Nanobody substitutions against a Flavobacteriaceae helix-turn-helix protein

A tyrosine on the target's first helix stood out at this site, its ring flanked by a glutamate and a leucine. The target was an HTH cro/C1-type domain-containing protein from unclassified Flavobacteriaceae, and the binder was a nanobody. All structures were computed, and every effect comes from a model's rating of the predicted interface rather than from measurement.

Target sequence: MMSIHSRIEYIILQEKLSIAAFERQIGVGRNSLSTSLRKQSAISHEVITKIFEHFPRYSLDWILFGNKNPEDIEIEKLSAEIVSIIKQWRDLGAKNI

Starting nanobody: QVQLVESGGGLVQAGGSLRLSCAASGIIFKYSEFAWYRQDPGKQRALVARISLLSLTVYDDSVKGRFTISRDNAKNTVHLQMNSLKPEDTAVYYCNALDTITSEEYWGQGTQVTVSS

Structure prediction before any mutation:
Amino acid sequence: MMSIHSRIEYIILQEKLSIAAFERQIGVGRNSLSTSLRKQSAISHEVITKIFEHFPRYSLDWILFGNKNPEDIEIEKLSAEIVSIIKQWRDLGAKNI
Amino acid sequence: QVQLVESGGGLVQAGGSLRLSCAASGIIFKYSEFAWYRQDPGKQRALVARISLLSLTVYDDSVKGRFTISRDNAKNTVHLQMNSLKPEDTAVYYCNALDTITSEEYWGQGTQVTVSS
Repeated sequence: MMSIHSRIEYIILQEKLSIAAFERQIGVGRNSLSTSLRKQSAISHEVITKIFEHFPRYSLDWILFGNKNPEDIEIEKLSAEIVSIIKQWRDLGAKNI
Repeated sequence: QVQLVESGGGLVQAGGSLRLSCAASGIIFKYSEFAWYRQDPGKQRALVARISLLSLTVYDDSVKGRFTISRDNAKNTVHLQMNSLKPEDTAVYYCNALDTITSEEYWGQGTQVTVSS
């Protein structure tokens, strides 16, 4: 099973959209993405590009390859207070488990 | 720690039914894809059914119309309803989880299903 389908479903779930509403927002044909998700068929680069264009907060590297964080700016979303705490944790070399 | 615990296996006569359950803990259930695999002696595990984050399902051709996979996000459980069982369905069945965020894959310990003639 290609994990790109699951990562696209994660985006749809996070955006609190139906598949049909998601298709409309990114500008693909009715039932085109729904069919690809159900059949686990290939997702074209054009569809991936449209997803990124409309929802750029999600990392293209994560969408394509599942690398690390779904969103590019996860650390930068933290408050200034929390960013300071993270710097302290990085200086201590603590490993997140 | 992630744990997948299967239950509901056992011995049943051909034509009968079983309902397998998989209780998941230590995982963000709603962001996980789940599957049931079977393993025959000396063979690799083979997909039986899969259910996605949005509850889209895929079935092996040999079980379509007889088996139904489902998920209950409120109870963190996955089920496989196995109807019209055949002796060929005899195998060890494993619950599988894929965390979509981390790409980590997890397996249960397996439950034996035995279908007698």

Numbering is sequential along each chain, with no antibody scheme. Each step modified the reference, meaning the best design up to that point, and was compared with it. Substitutions are always in the nanobody.

The first step was R50I/L56W in CDR2, where R50 rested against target M1 and L56 against target L37 and R38. Predicted binding was greatly reduced, and the starting design remained the reference. The model could not place the variant reliably. Tryptophan may have been too bulky, but the loss of the arginine could equally have been responsible.

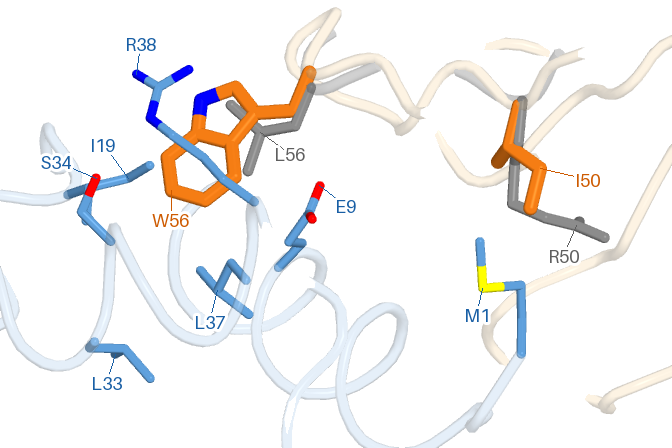
L56W and R50I overlaid on the earlier pose near target M1, L37 and R38, with old side chains gray, new ones orange and target residues blue. In every panel, a dashed line is a polar contact in that particular model; some don't hold up in repeat predictions, and the text doesn't count them.

T100Q changed a CDR3 threonine that lay against target S6 and R7. The variant scored far below the reference. Glutamine touched only target M2, and neighboring I101 lost target P70. A long, flexible polar chain probably filled this spot less well than a compact, branched one.

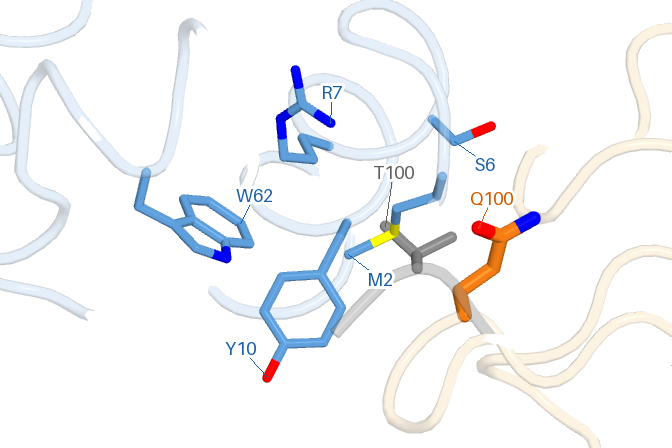
T100Q with target M2, S6, R7 and Y10.

I101P altered the next CDR3 residue, which contacted target Y10 and P70 and made a backbone hydrogen bond to target W62. Predicted binding was improved, and this became the reference. Proline kept the same partners, so the contacts do not explain the gain. Its ring may have stiffened the loop in a suitable shape while leaving the carbonyl free to accept the bond.

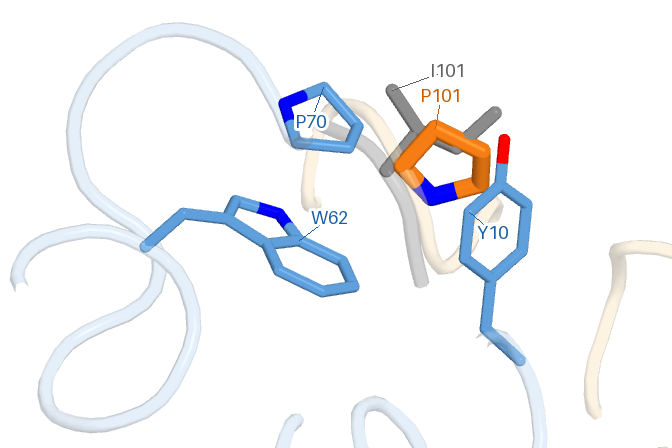
I101P with target Y10, W62 and P70.

L53D/L98P/T100P involved both CDR2 and CDR3. L53 lay against target E9 and Y10, with its backbone bonded to E9; L98 touched target M1 and M2; and T100 now reached target M2, S6, R7 and Y10. The result was a large predicted loss, with no dependable pose. An aspartate beside the target's glutamate could be repelled, and extra prolines could distort CDR3, but these effects were not separated.

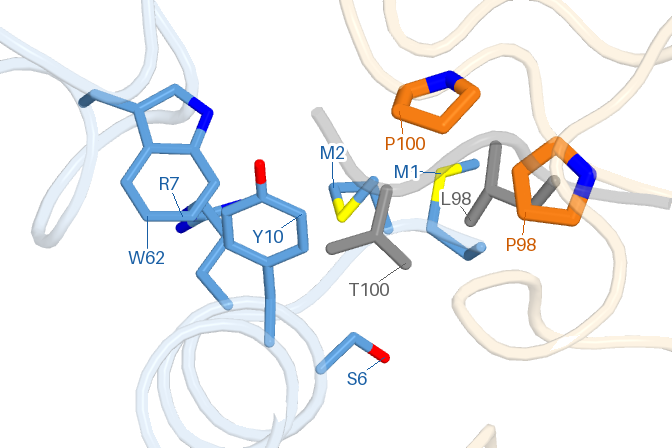
T100P and L98P overlaid on the earlier pose near target M1, M2, S6 and R7.

D99S replaced a CDR3 aspartate that only grazed target M2. It was predicted to be neutral and was not kept. Serine made no consistent contact, suggesting that this side chain contributed little to the interface.

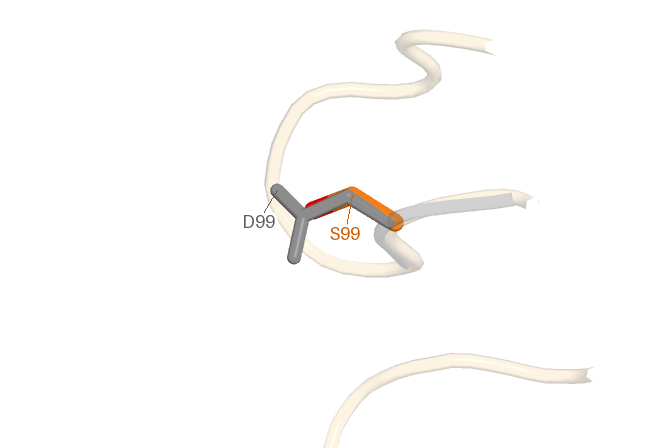
D99S, with no target residue near enough to be drawn.

In E33S/T100I, the CDR1 glutamate had been hydrogen bonded to target S6, and T100 had sat among target M2, S6, R7 and Y10. Predicted binding was essentially unchanged, so the reference stayed. S33 had no lasting contact, while I100 retained all but Y10. Isoleucine, branched like threonine, seemed tolerable, although a gain at one position could have masked a loss at the other.

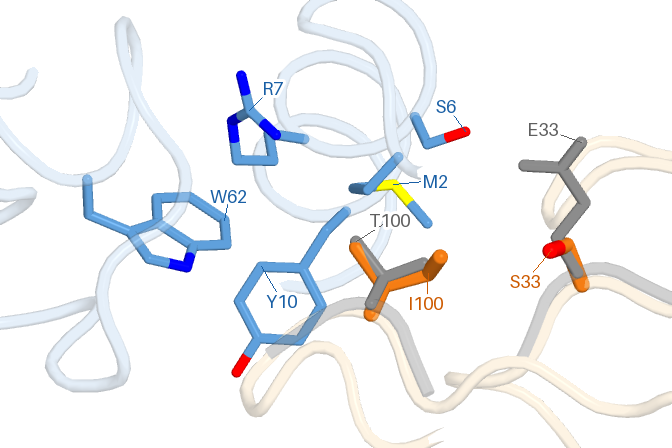
T100I and E33S with target M2, S6, R7 and Y10.

Y31L/L56A/S103I touched every CDR. Y31 in CDR1 covered target Y10, L13 and Q14 and hydrogen bonded to Q14, L56 met target L37 and R38, and S103 met target M2. The combination ranked much lower. L31 kept only Y10, and A56 traded L37 for target Q40. I103 added target G66 and N67, but this apparently could not offset the smaller side chains at 31 and 56.

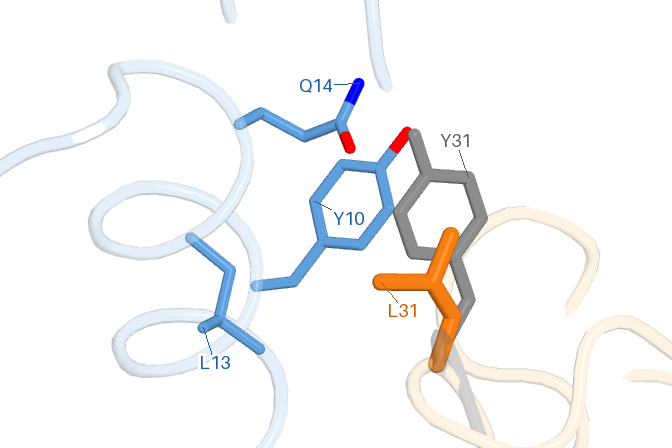
Y31L with target Y10, L13 and Q14.

P101T exchanged the proline that sat against target Y10 and P70 with its backbone bonded to target W62. Predicted binding was reduced. Threonine held on to Y10 alone. Since both isoleucine and proline had supported the W62 bond, a nonpolar side chain probably helped seat this part of the loop.

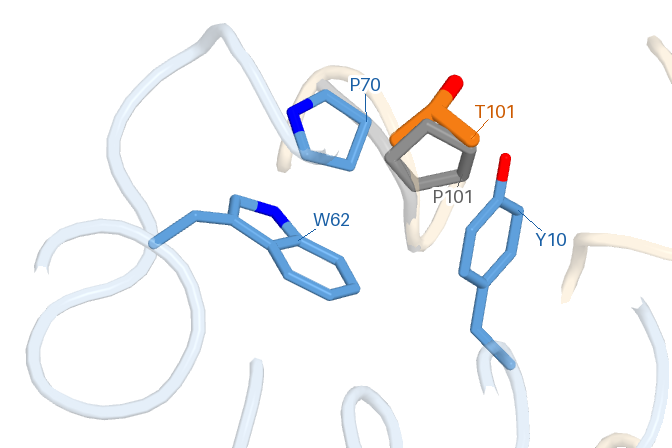
P101T with target Y10, W62 and P70.

S52Y replaced a CDR2 serine that hydrogen bonded to target E9. This was predicted to be strongly deleterious. Tyrosine lost the bond and merely brushed target S6, E9 and Q40. Both residues carry a hydroxyl, but presumably only the short serine could hold it at the right distance from the carboxylate.

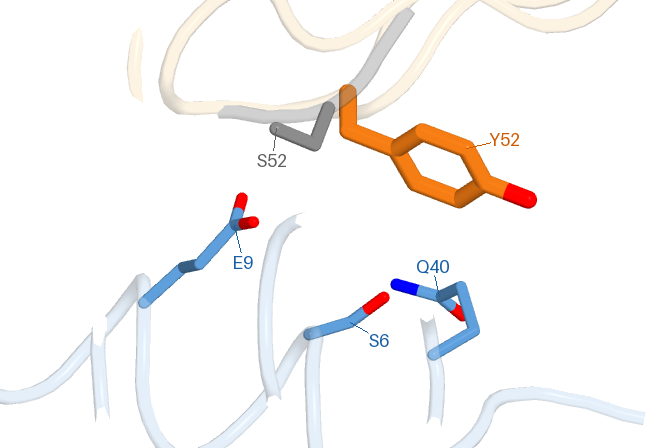
S52Y with target S6, E9 and Q40.

L53I/L56F changed the CDR2 leucines, the first lying against target E9 and Y10 and the second against target L37 and R38. The pair scored above the reference and replaced it. I53 kept the backbone bond to E9 and contacted Y10 and target L13. F56 added target E9 and I19 to the old partners, and binder T100 gained a hydrogen bond to target S6. Fuller coverage of the hydrophobic surface is a plausible cause, though neither substitution was tested alone.

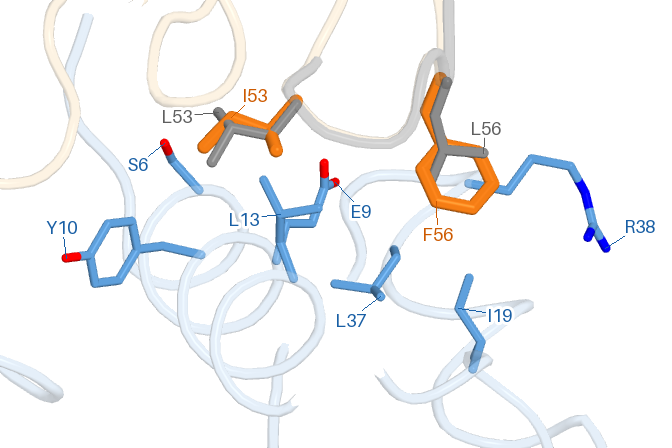
L53I and L56F with target E9, Y10, L13, I19, L37 and R38.

Next came Y31S/L54P. Y31 contacted target Y10 and L13 and bonded to Q14, while L54 in CDR2 lay against target E9, I12 and I19 and made a backbone bond to E9. Predicted binding fell sharply, and no trustworthy complex emerged. Proline has no amide hydrogen to offer a carboxylate, and serine lacks tyrosine's reach, so either could have undermined the interface.

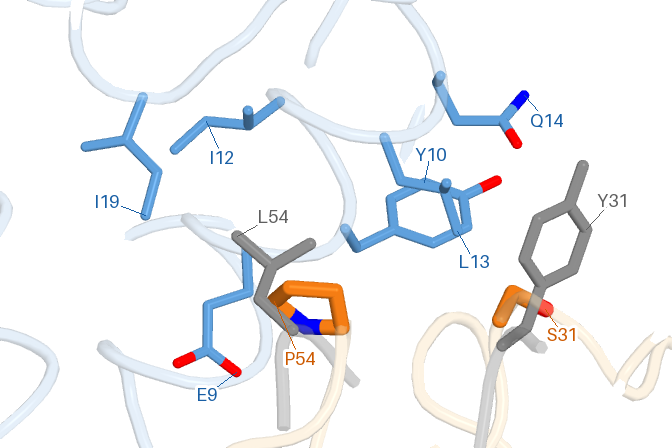
L54P and Y31S overlaid on the earlier pose near target E9, Y10, I12, L13 and Q14.

L98G/T100V/S103G lay entirely in CDR3. L98 touched target M1 and M2, T100 contacted target M2, S6, R7 and Y10 and bonded to S6, and S103 skimmed target M2 and G66. This gave a predicted gain and a new reference. Valine kept threonine's partners without the hydrogen bond, and the glycines made only faint contact. Binder E33 now lay against M2 and bonded to its backbone. Trimming the loop may have made room for the target's N-terminus, but the credit belongs to the set.

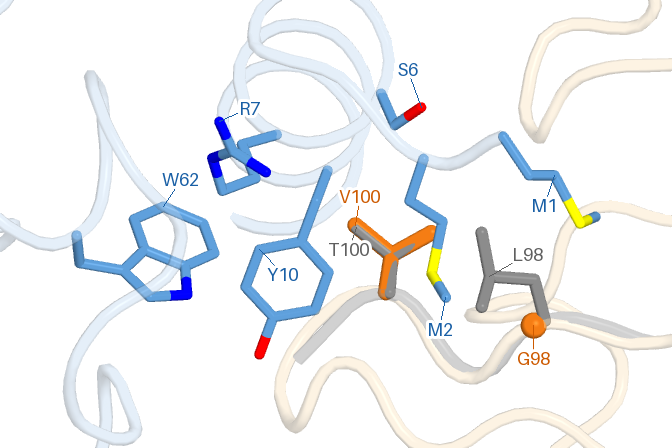
T100V and L98G with target M1, M2, S6, R7 and Y10.

Y31R/L54S/P101D altered Y31 at target Y10, L13 and Q14, L54 at target E9, I12 and I19, and P101 at target Y10 and W62. It ranked far lower. S54 added a hydrogen bond to E9, and D101 bonded to Y10 and formed a salt bridge with target K68. However, R31 kept only Y10, S54 lost I12 and I19, and the backbone bonds from 53 to E9 and from 101 to W62 disappeared. The new polar links apparently did not repay those losses.

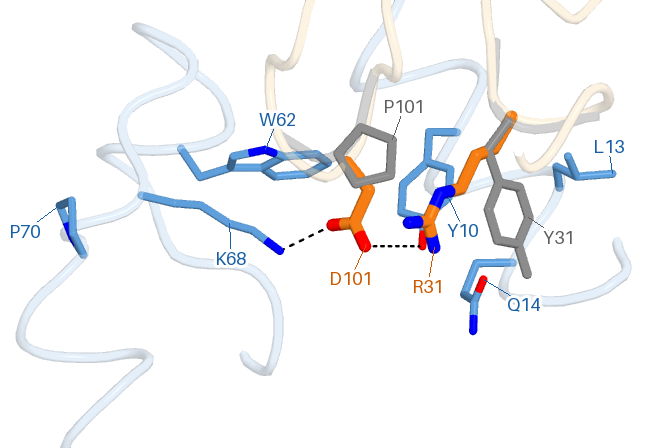
P101D and Y31R with target Y10, L13, Q14, W62 and K68.

In I53F/G98N/D99E, the isoleucine had contacted target Y10 and L13 with its backbone bonded to E9, while G98 and D99 had been at the fringe of the target's N-terminus. A large predicted loss followed. F53 met target S6, E9 and Y10 but gave up L13 and the backbone bond. N98 and E99 made little or no contact, and binder E33 lost target M2. The ring may have displaced CDR2, and asparagine may have taken up room that glycine had freed.

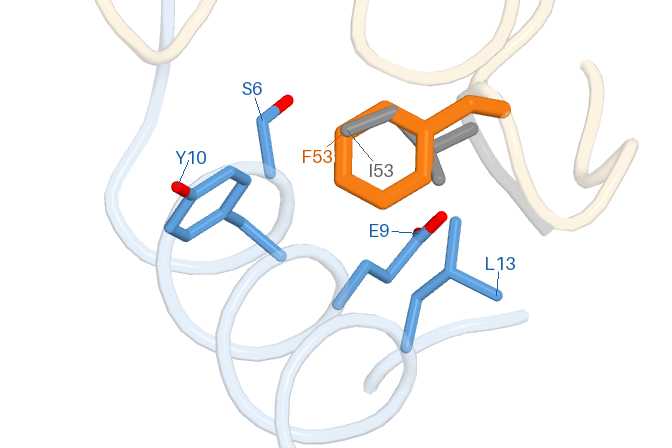
I53F with target S6, E9, Y10 and L13.

Y31H/F56V/V100K changed the tyrosine at target Y10, L13 and Q14, the phenylalanine at target E9, I19, L37 and R38, and the valine at target M2, S6, R7 and Y10. It scored far below the reference, and its position on the target was uncertain. Smaller residues at 31 and 56 would cover less surface, and lysine would bring positive charge near R7, but the individual effects are unknown.

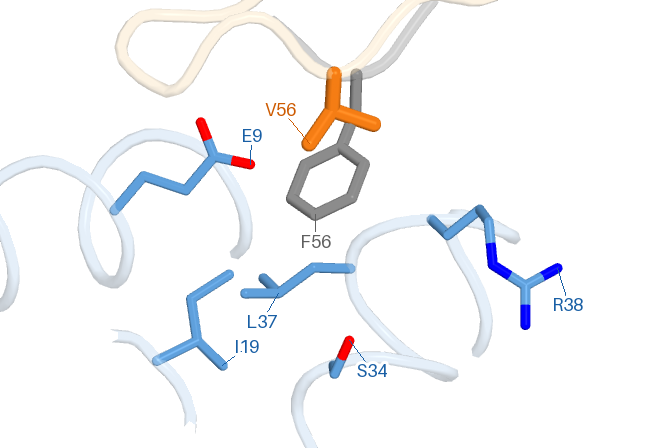
F56V overlaid on the earlier pose near target E9, I19, L37 and R38.

F34D/G103A replaced residues in CDR1 and CDR3 that lightly touched target M1 and M2, respectively. The pair was predicted to be deleterious. D34 had no stable contact and A103 remained marginal, while binder Y31 lost its bond to target Q14 and binder E33 lost M2. Position 34 usually points into a nanobody's core, so a charge there may have unsettled CDR1.

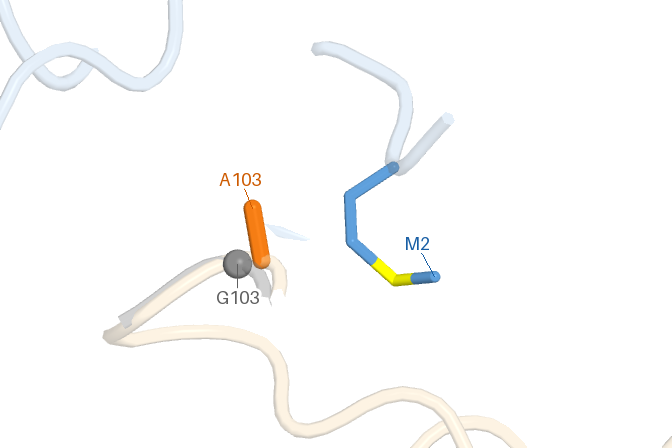
G103A with target M2.

The best design overall came from the L98G/T100V/S103G step and carried L53I/L56F/L98G/T100V/I101P/S103G relative to the start. It ranked far higher than the starting nanobody, with a confidently predicted interface.

Final nanobody: QVQLVESGGGLVQAGGSLRLSCAASGIIFKYSEFAWYRQDPGKQRALVARISILSFTVYDDSVKGRFTISRDNAKNTVHLQMNSLKPEDTAVYYCNAGDVPTGEEYWGQGTQVTVSS

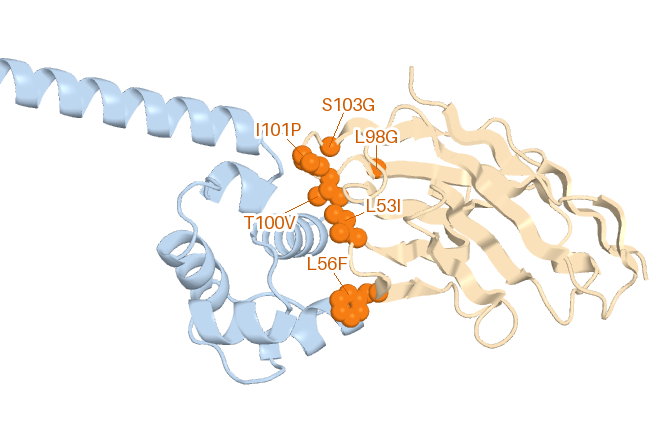
The final complex, with the target pale blue, the binder pale orange and side chains that differ from the start as orange spheres.

For this target, the predictions favor a binder that anchors target E9 with a small hydroxyl at 52 and the backbone of 53 and 54. Around that anchor they favor hydrophobic cover: isoleucine at 53 for target Y10 and L13, leucine at 54 for target I12 and I19, and phenylalanine at 56 for target I19, L37 and R38. Tyrosine at 31 spanned target Y10, L13 and Q14, and every variant lacking it ranked much lower, though all had other substitutions too.

In CDR3, the predictions favor a compact branched residue such as valine at 100, against target M2, S6, R7 and Y10, and proline at 101, beside target Y10 and W62. Glycines at 98 and 103 accompanied the bond from binder E33 to target M2, while serine was tolerated at 99. The clearest things to avoid are a bulky ring at 52, glutamine at 100 and threonine at 101. Combined substitutions also argue, less directly, against a charge at 34, disrupting the backbone bonds to target E9, or trading hydrophobic cover for extra polar contacts.